# Editing a minibinder against a bacterial sugar epimerase

A tryptophan, with its broad double ring, was the most distinctive residue at the site explored here. It sat on a strand of the target, bacterial dTDP-4-dehydrorhamnose 3,5-epimerase. None of the binders below was made or assayed, so all structures and outcomes are computed predictions.

Target sequence: MKFTHLEIQGLVLVELKLFGDARGFFVERFHEARFAEAGLPTHFAQDNHSRSAPGVLRGLHYQHTPPQGKLVGCIRGRIWDVAVDVRAGSKTYGQHYGVELSDMNGKLLWIPPGFAHGFCVLGTESADVLYKVTNPYNPPGEGGIKWDDAELAVAWPLAELPGGKPTISARDEKGMAFATYKANPVAW

Starting binder, 63 residues: DRYIIGFSSFVEEADTEEEVREAMRELLEKAKKIVEKYGDRVESVRMYKREKYVIVNIAVRDR

Here is the predicted structure of the unmutated complex.
């Protein structure tokens, strides 16, 4: 298990070690002591599992009450995973990080509180996203920022999506502009 | 495998040419630090204008 602290402070790429042979593989996806040594949380209040069709895009979401950190992985298929720094006063405020997570690449992304999160499904098969959160899901405490916000300019790999266009819920299409978020930001 | 680091700066129509150049210099300085850190793992650096924003995306190889 390898931990890489990324340029956007607080983000950590977790690279898992797969133990495999001709029959398949075994992988430790969470290990309390190794997470503690890397400075990551060892307590997670809830696991979430989603399945999304090819070309589905979800986000950009955050939960402010209670704040959530997220340990994100893809246990089937491939996703492009995105985290946006929405911590007012951060040196990297409004910057984003995007990475492929798949059932084959052994990668997880640790996203601390203060980030908006989203992903899109790559390839021609559905993707299963499994993620741990540091506080329980609370719909009234959620916020959303527009996935294609012109200021954030998230580099979604749209050409890699079936038909070159994402499938997005009505809720996610109505995410706020980042300019609106900045006018009254969450205190993280 | 690769990942992307992205950031932008707002450029208003009322900004002077010098203000626009200063915003671009700041973005280039951020990009330069990332390129220096990752070296030959940097696959591409893109800088472009879209609407009222100057945008930088840096693709970094996972190795």
């Amino acid at each position: 298990m390898k931990f890489t602290h990324l340029e956007i402070q607080g983000l950590v790429l977790v690279e898992l070690k797969l133990f495999g042979d001709a029959r398949g593989f075994f992988v430790e996806r969470f290990h309390e002591a190794r997470f503690a040594e890397a400075g990551l949380p060892t307590h997670f209040a809830q696991d979430n599992h989603s399945r999304s069709a090819p070309g589905v895009l979800r986000g950009l979401h955050y939960q402010h009450t209670p704040p959530q950190g997220k340990l994100v992985g893809c246990i089937r298929g491939r996703i492009w995973d995105v985290a946006v720094d929405v911590r007012a006063g951060s040196k990297t405020y409004g910057q984003h990080y995007g990475v492929e997570l798949s059932d084959m690449n052994g990668k997880l992304l640790w996203i601390p509180p203060g980030f908006a999160h989203g992903f899109c499904v790559l390839g021609t098969e559905s993707a299963d996203v499994l993620y741990k959160v540091t506080n329980p899901y609370n719909p009234p405490g959620e916020g959303g920022i527009k996935w294609d916000d012109a200021e954030l300019a998230v580099a979604w790999p749209l050409a890699e999506l079936p038909g070159g266009k994402p499938t997005i819920s009505a809720r996610d299409e109505k995410g706020m502009a980042f300019a609106t978020y900045k006018a009254n930001p969450v205190a993280w | 495998d690769r990942y992307i680091i992205g950031f932008s700066s707002f450029v208003e129509e009322a900004d002077t040419e010098e203000e626009v150049r200063e915003a671009m210099r700041e973005l280039l300085e951020k990009a330069k630090k990332i390129v220096e850190k990752y070296g030959d793992r940097v696959e591409s650096v893109r800088m472009y204008k879209r609407e009222k924003y100057v945008i930088v995306n840096i693709a970094v190889r996972d190795r």

The binder's first strand ran alongside the target's, with backbone hydrogen bonds from binder Ile4 to target Gly98 and from binder Gly6 to target His96. Ile4 also rested on that tryptophan, Trp80. In each round, a script made replacements in the best design so far.

## Round 1: Y53W+N57Q

On the binder's third strand, Tyr53 lay against target Ala150 and Glu151, while Asn57 grazed His96, Ala153 and Ala155. Carrying Y53W+N57Q, the predicted complex appeared less stable than the starting one. No reliable pose emerged. Both side chains grew and may have crowded the target's loop, but their effects could not be separated.

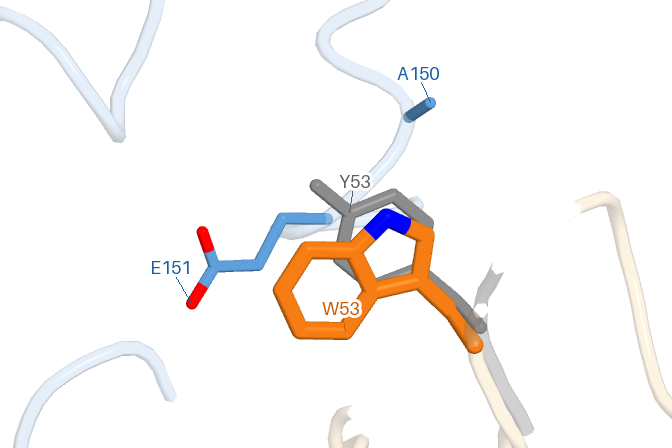
Y53W beside target Ala150 and Glu151, with the old side chain gray, the new one orange and target residues blue. Throughout, dashed lines are the polar contacts of just the one model drawn; the text follows the consensus of the predictions, so the two can differ.

## Round 2: G6Y+Y53W+N57Y

Binder Gly6 paired with target His96, while Tyr53 and Asn57 faced the loop holding target Ala153. Benchmarked against the best design so far, this variant ranked far lower for predicted binding. Its placement was uncertain. Glycine has no side chain, so a tyrosine there plausibly obstructed strand pairing, though the other large rings may have contributed.

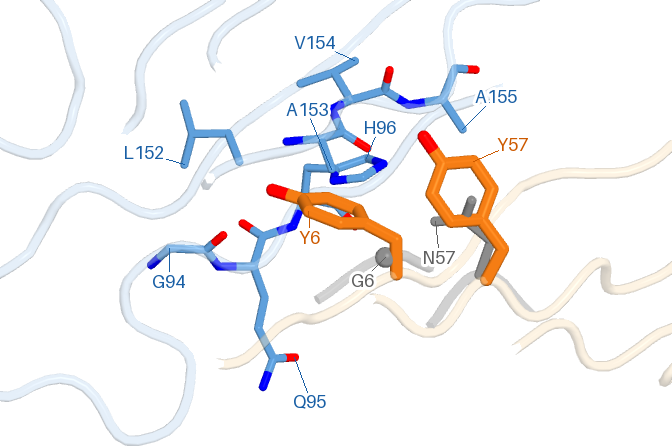
G6Y and N57Y overlaid on the earlier pose, near target His96, Ala153 and Ala155.

## Round 3: Y3H+S8E

Binder Tyr3 rested on target Tyr97 and Val99, and Ser8 hydrogen-bonded to the backbone of target Glu151. The outcome was a large predicted loss of binding. The model could not place the variant with confidence. Histidine may have been too polar for that greasy patch, or the new glutamate may have repelled Glu151.

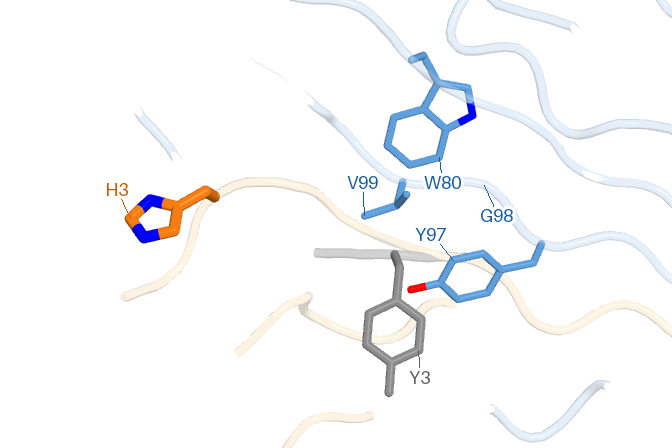
Y3H overlaid on the earlier pose, near target Tyr97 and Val99.

## Round 4: R2Q+E51P+N57D

These binder residues made only glancing contacts: Arg2 with target Trp80, Val99, Glu100 and Glu160, Glu51 with Ala150, and Asn57 with His96, Ala153 and Ala155. With the replacements, the modelled complex looked less stable. No dependable pose was found. Losing a positive charge near target glutamates could have mattered, as could proline's constraint on the binder's loop.

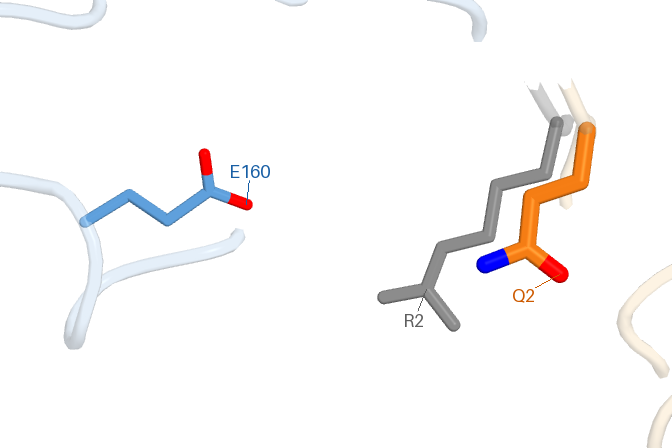
R2Q near target Glu160.

## Round 5: G6N+K37H+E51L

Binder Gly6 bonded to target His96, Lys37 on the helix formed a salt bridge with Glu7, and Glu51 brushed Ala150. The variant ranked far below the best design so far in predicted binding. Its position on the target remained unresolved. Asparagine may have crowded the paired strands, and the shorter, mostly neutral histidine was unlikely to sustain the salt bridge.

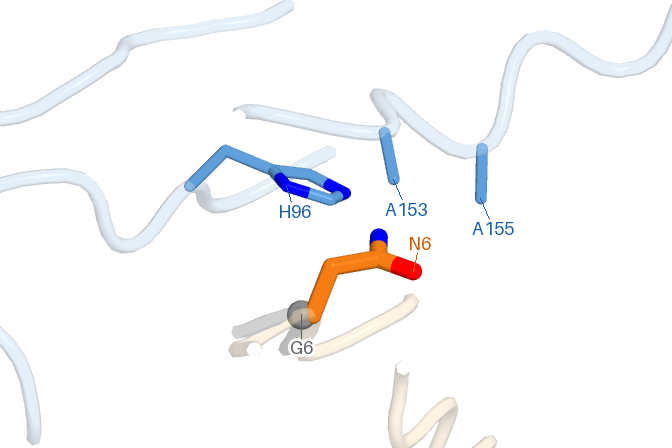
G6N overlaid on the earlier pose, near target His96, Ala153 and Ala155.

## Round 6: Y3F

Binder Tyr3 lay on target Tyr97 and Val99. The result of removing its hydroxyl was a large predicted gain in binding, and Y3F was carried forward.

Phe3 kept the same partners. The patch probably suited a purely hydrophobic ring, since burying a hydroxyl without a hydrogen-bond partner is costly. Elsewhere, binder Asp62 no longer sat close to the like-charged target Glu15, which may also have helped.

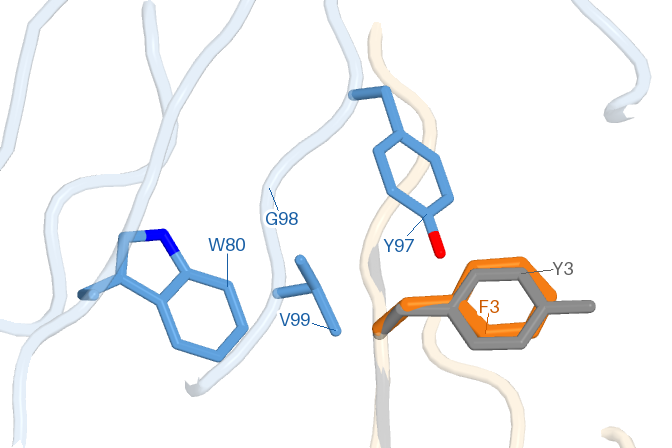
Y3F beside target Tyr97 and Val99.

## Round 7: I4V+Y53F+N57H

Binder Ile4 touched target Trp80 and Ala155, Tyr53 covered Ala150 and Glu151, and Asn57 only skimmed the surface. The computed complex appeared more stable with these replacements, and all three were kept.

Val4 retained Trp80 and the backbone bond to Gly98 but left Ala155. His57 now lay against Ala155 and hydrogen-bonded to the backbone of Ala153, while Phe53 preserved the tyrosine's contacts. The smaller valine may have made room for histidine, although no replacement could be credited alone.

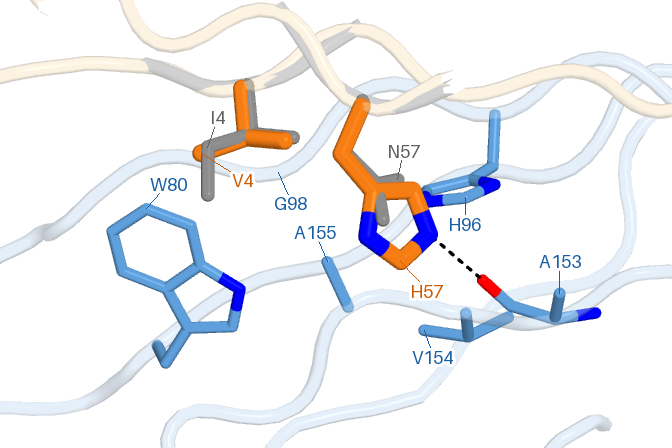
I4V and N57H near target Trp80, Gly98, Ala153 and Ala155.

## Round 8: S8R+Y38R+R63D

Binder Ser8 bonded to target Glu151's backbone, Tyr38 leaned on and hydrogen-bonded to Glu7, and Arg63 had no lasting contact. Set against the best design so far, the variant ranked much lower for predicted binding. It yielded no trustworthy pose. Arginines near glutamates might seem attractive, but their length may have spoiled the fit that serine and tyrosine provided.

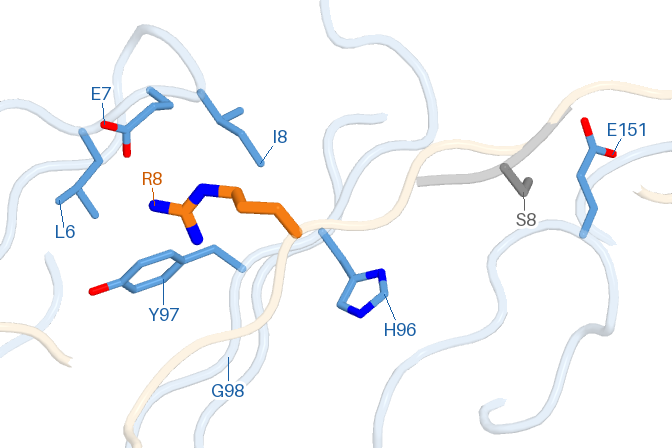
S8R overlaid on the earlier pose, with target residues including His96 and Glu151.

## Round 9: K32R

Lys32, on the binder's helix, made no steady contact with the target. The outcome was no real change in predicted binding, and the replacement was not adopted. Arg32 also stayed clear of the target and conserved the charge, so it probably altered little.

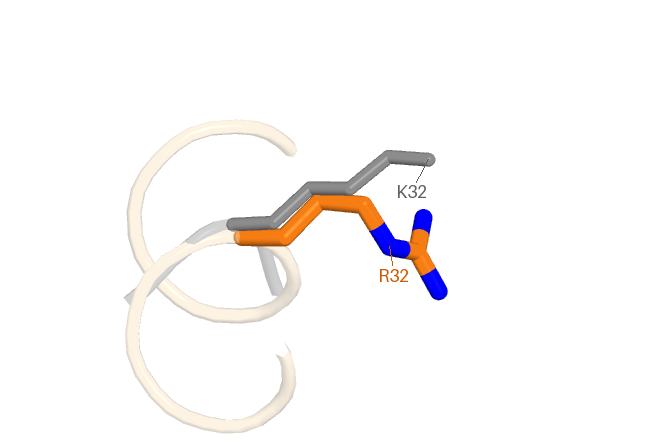
K32R, with no target residue near enough to draw.

## Round 10: T16S+K49L

Neither Thr16, in a binder loop, nor Lys49, on its second strand, held any persistent target contact. With both replaced, the modelled complex appeared more stable, and this became the best design so far. Ser16 and Leu49 also stayed off the target, so the contacts did not explain the gain.

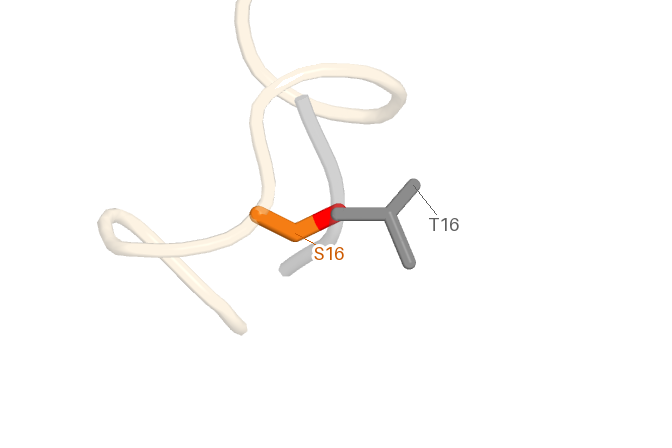
T16S, with no target residue within drawing range.

## Round 11: L27N+M47I+I55V

Binder Ile55 rested on target Ala153, whereas Leu27 and Met47 had no regular target partner. The variant ranked about level with the best design so far for predicted binding and was set aside. Val55 still reached Ala153, and binder Arg50 newly touched Ala150. Either branched hydrophobic side chain seemed adequate at position 55.

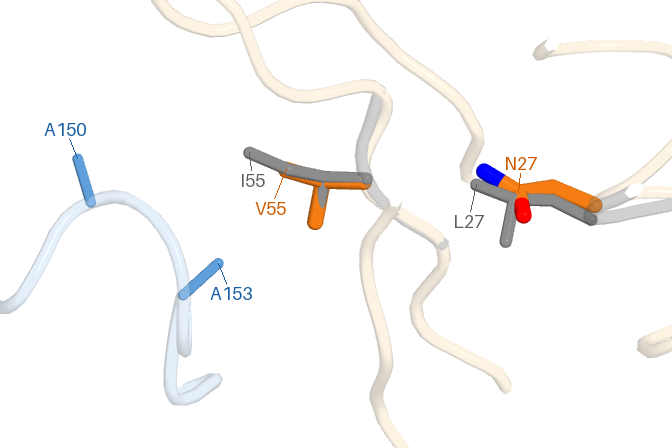
I55V and L27N, with target Ala150 and Ala153.

## Round 12: F10E+A14P+D62S

Binder Asp62 formed a salt bridge with target Lys107, while Phe10 and Ala14 lacked steady contacts. The outcome was a predicted gain in binding, and all three replacements were retained.

Ser62 hydrogen-bonded to Lys107, Glu10 came near the like-charged target Glu151, and Pro14 stayed off the target. These contacts offered no clear explanation, though proline may have stiffened the binder's loop.

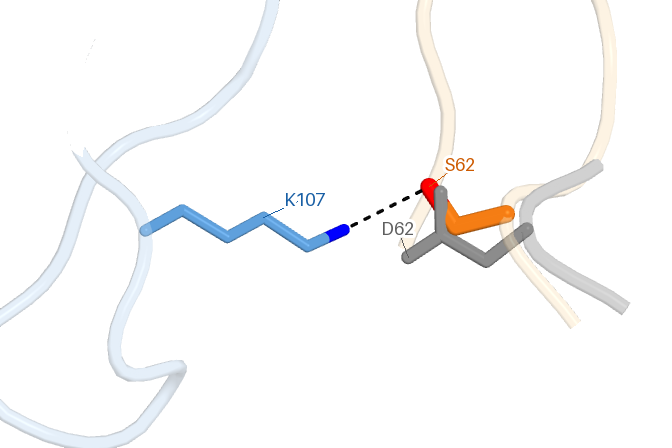
D62S beside target Lys107.

## Round 13: I5P

Binder Ile5, between the two residues pairing with the target's strand, lay against target Glu7. Carrying I5P, the predicted complex appeared far less stable. Pro5 lost Glu7 and merely grazed His96 and Tyr97. Proline lacks a backbone NH and fits strands poorly, so it probably distorted this central segment.

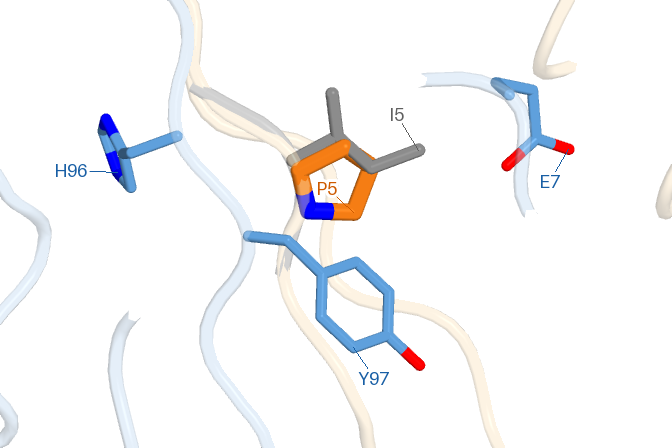
I5P near target Glu7, His96 and Tyr97.

## Round 14: F3L+E51F+S62N

Binder Phe3 sat on target Tyr97 and Val99, Glu51 skimmed Ala150, and Ser62 bonded to Lys107. Compared with the best design so far, the variant ranked lower for predicted binding. All three new residues kept those partners, and binder Ile5 gained contact with Tyr97. Leucine may have covered the patch less well than a flat ring, but it was not tried alone.

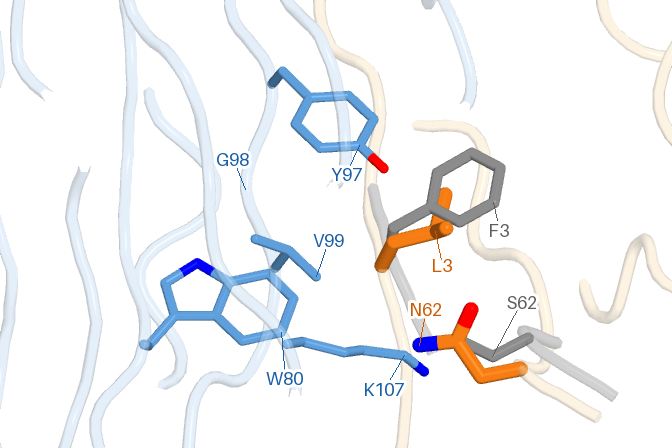
F3L and S62N near target Tyr97, Val99 and Lys107.

## Round 15: S9I+E43L+I58V

Binder Ser9, Glu43 and Ile58, one on each strand, had no sustained target contacts. Predicted binding was essentially unchanged, and the replacements were dropped. The new side chains did not engage the target either, which probably accounted for the indifference.

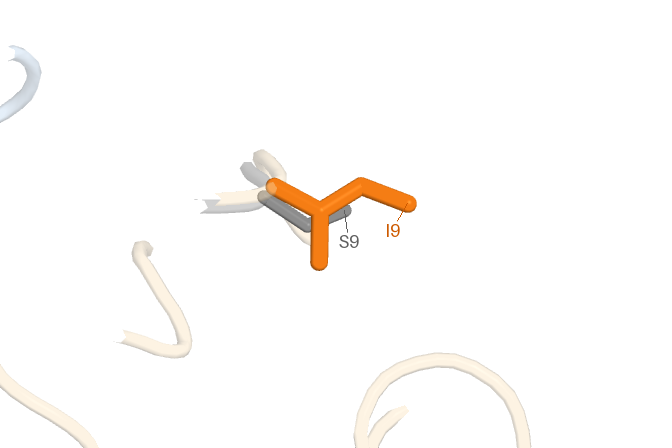
S9I, with no target residue close enough to show.

## Round 16: D1T+G6T

Binder Asp1 formed a salt bridge with target Lys107 and a hydrogen bond with Asn105, close to the like-charged Glu100. Gly6 paired with His96. With both changed to threonine, the computed complex looked much less stable.

Thr1 kept only a hydrogen bond to Lys107. Thr6 touched His96 and Ala153 and hydrogen-bonded to His96, but the backbone pairing there was gone. The added side chain may have pried the strands apart, and the lost salt bridge may have compounded this.

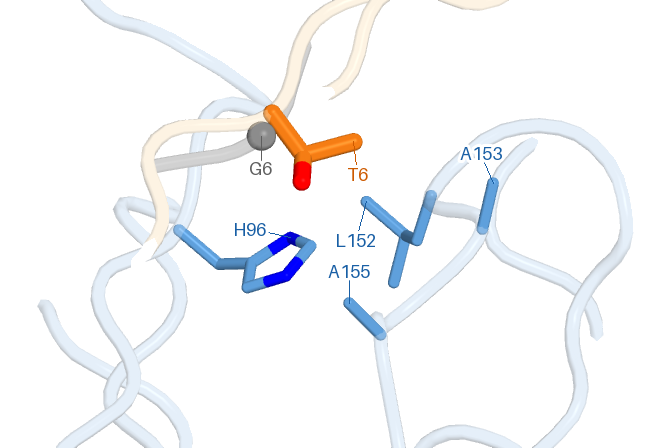
G6T near target His96 and Ala153.

## The final design

The best design overall came from round 12 and carried Y3F+I4V+F10E+A14P+T16S+K49L+Y53F+N57H+D62S. It ranked far above the start for predicted binding, with a confidently modelled interface.

Final sequence: DRFVIGFSSEVEEPDSEEEVREAMRELLEKAKKIVEKYGDRVESVRMYLREKFVIVHIAVRSR

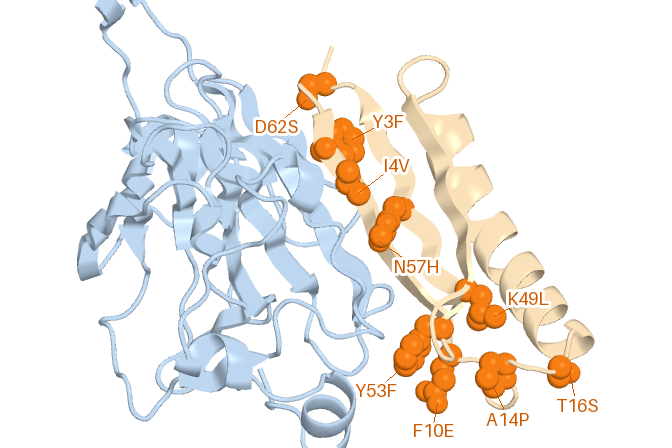
The whole final complex, with the target pale blue, the binder pale orange and side chains that differ from the start as orange spheres.

## What this target wants

The predictions favor a binder strand paired with target Gly98 and His96 through positions 4 and 6. Position 3 is best served by phenylalanine over target Tyr97 and Val99, the only gain traced to a single replacement. Valine at 4 can cover Trp80, and isoleucine suits position 5 far better than proline. Glycine at 6 and serine at 8 look worth keeping: every variant enlarging either fared far worse in the models, although always alongside other changes.

Against the target's loop from Ala150 to Ala155, the models favor phenylalanine at 53, isoleucine or valine at 55, and histidine at 57, reaching the backbone of Ala153. Around the edges, the final model pairs binder Asp1 and Ser62 with target Lys107, Arg2 with Glu160 and Trp80, and Lys37 and Tyr38 with Glu7, while Phe7 rests on Gln95.

The predictions argue most strongly against crowding or kinking the paired strand, and more tentatively against tryptophan at 53 or a polar residue at 3.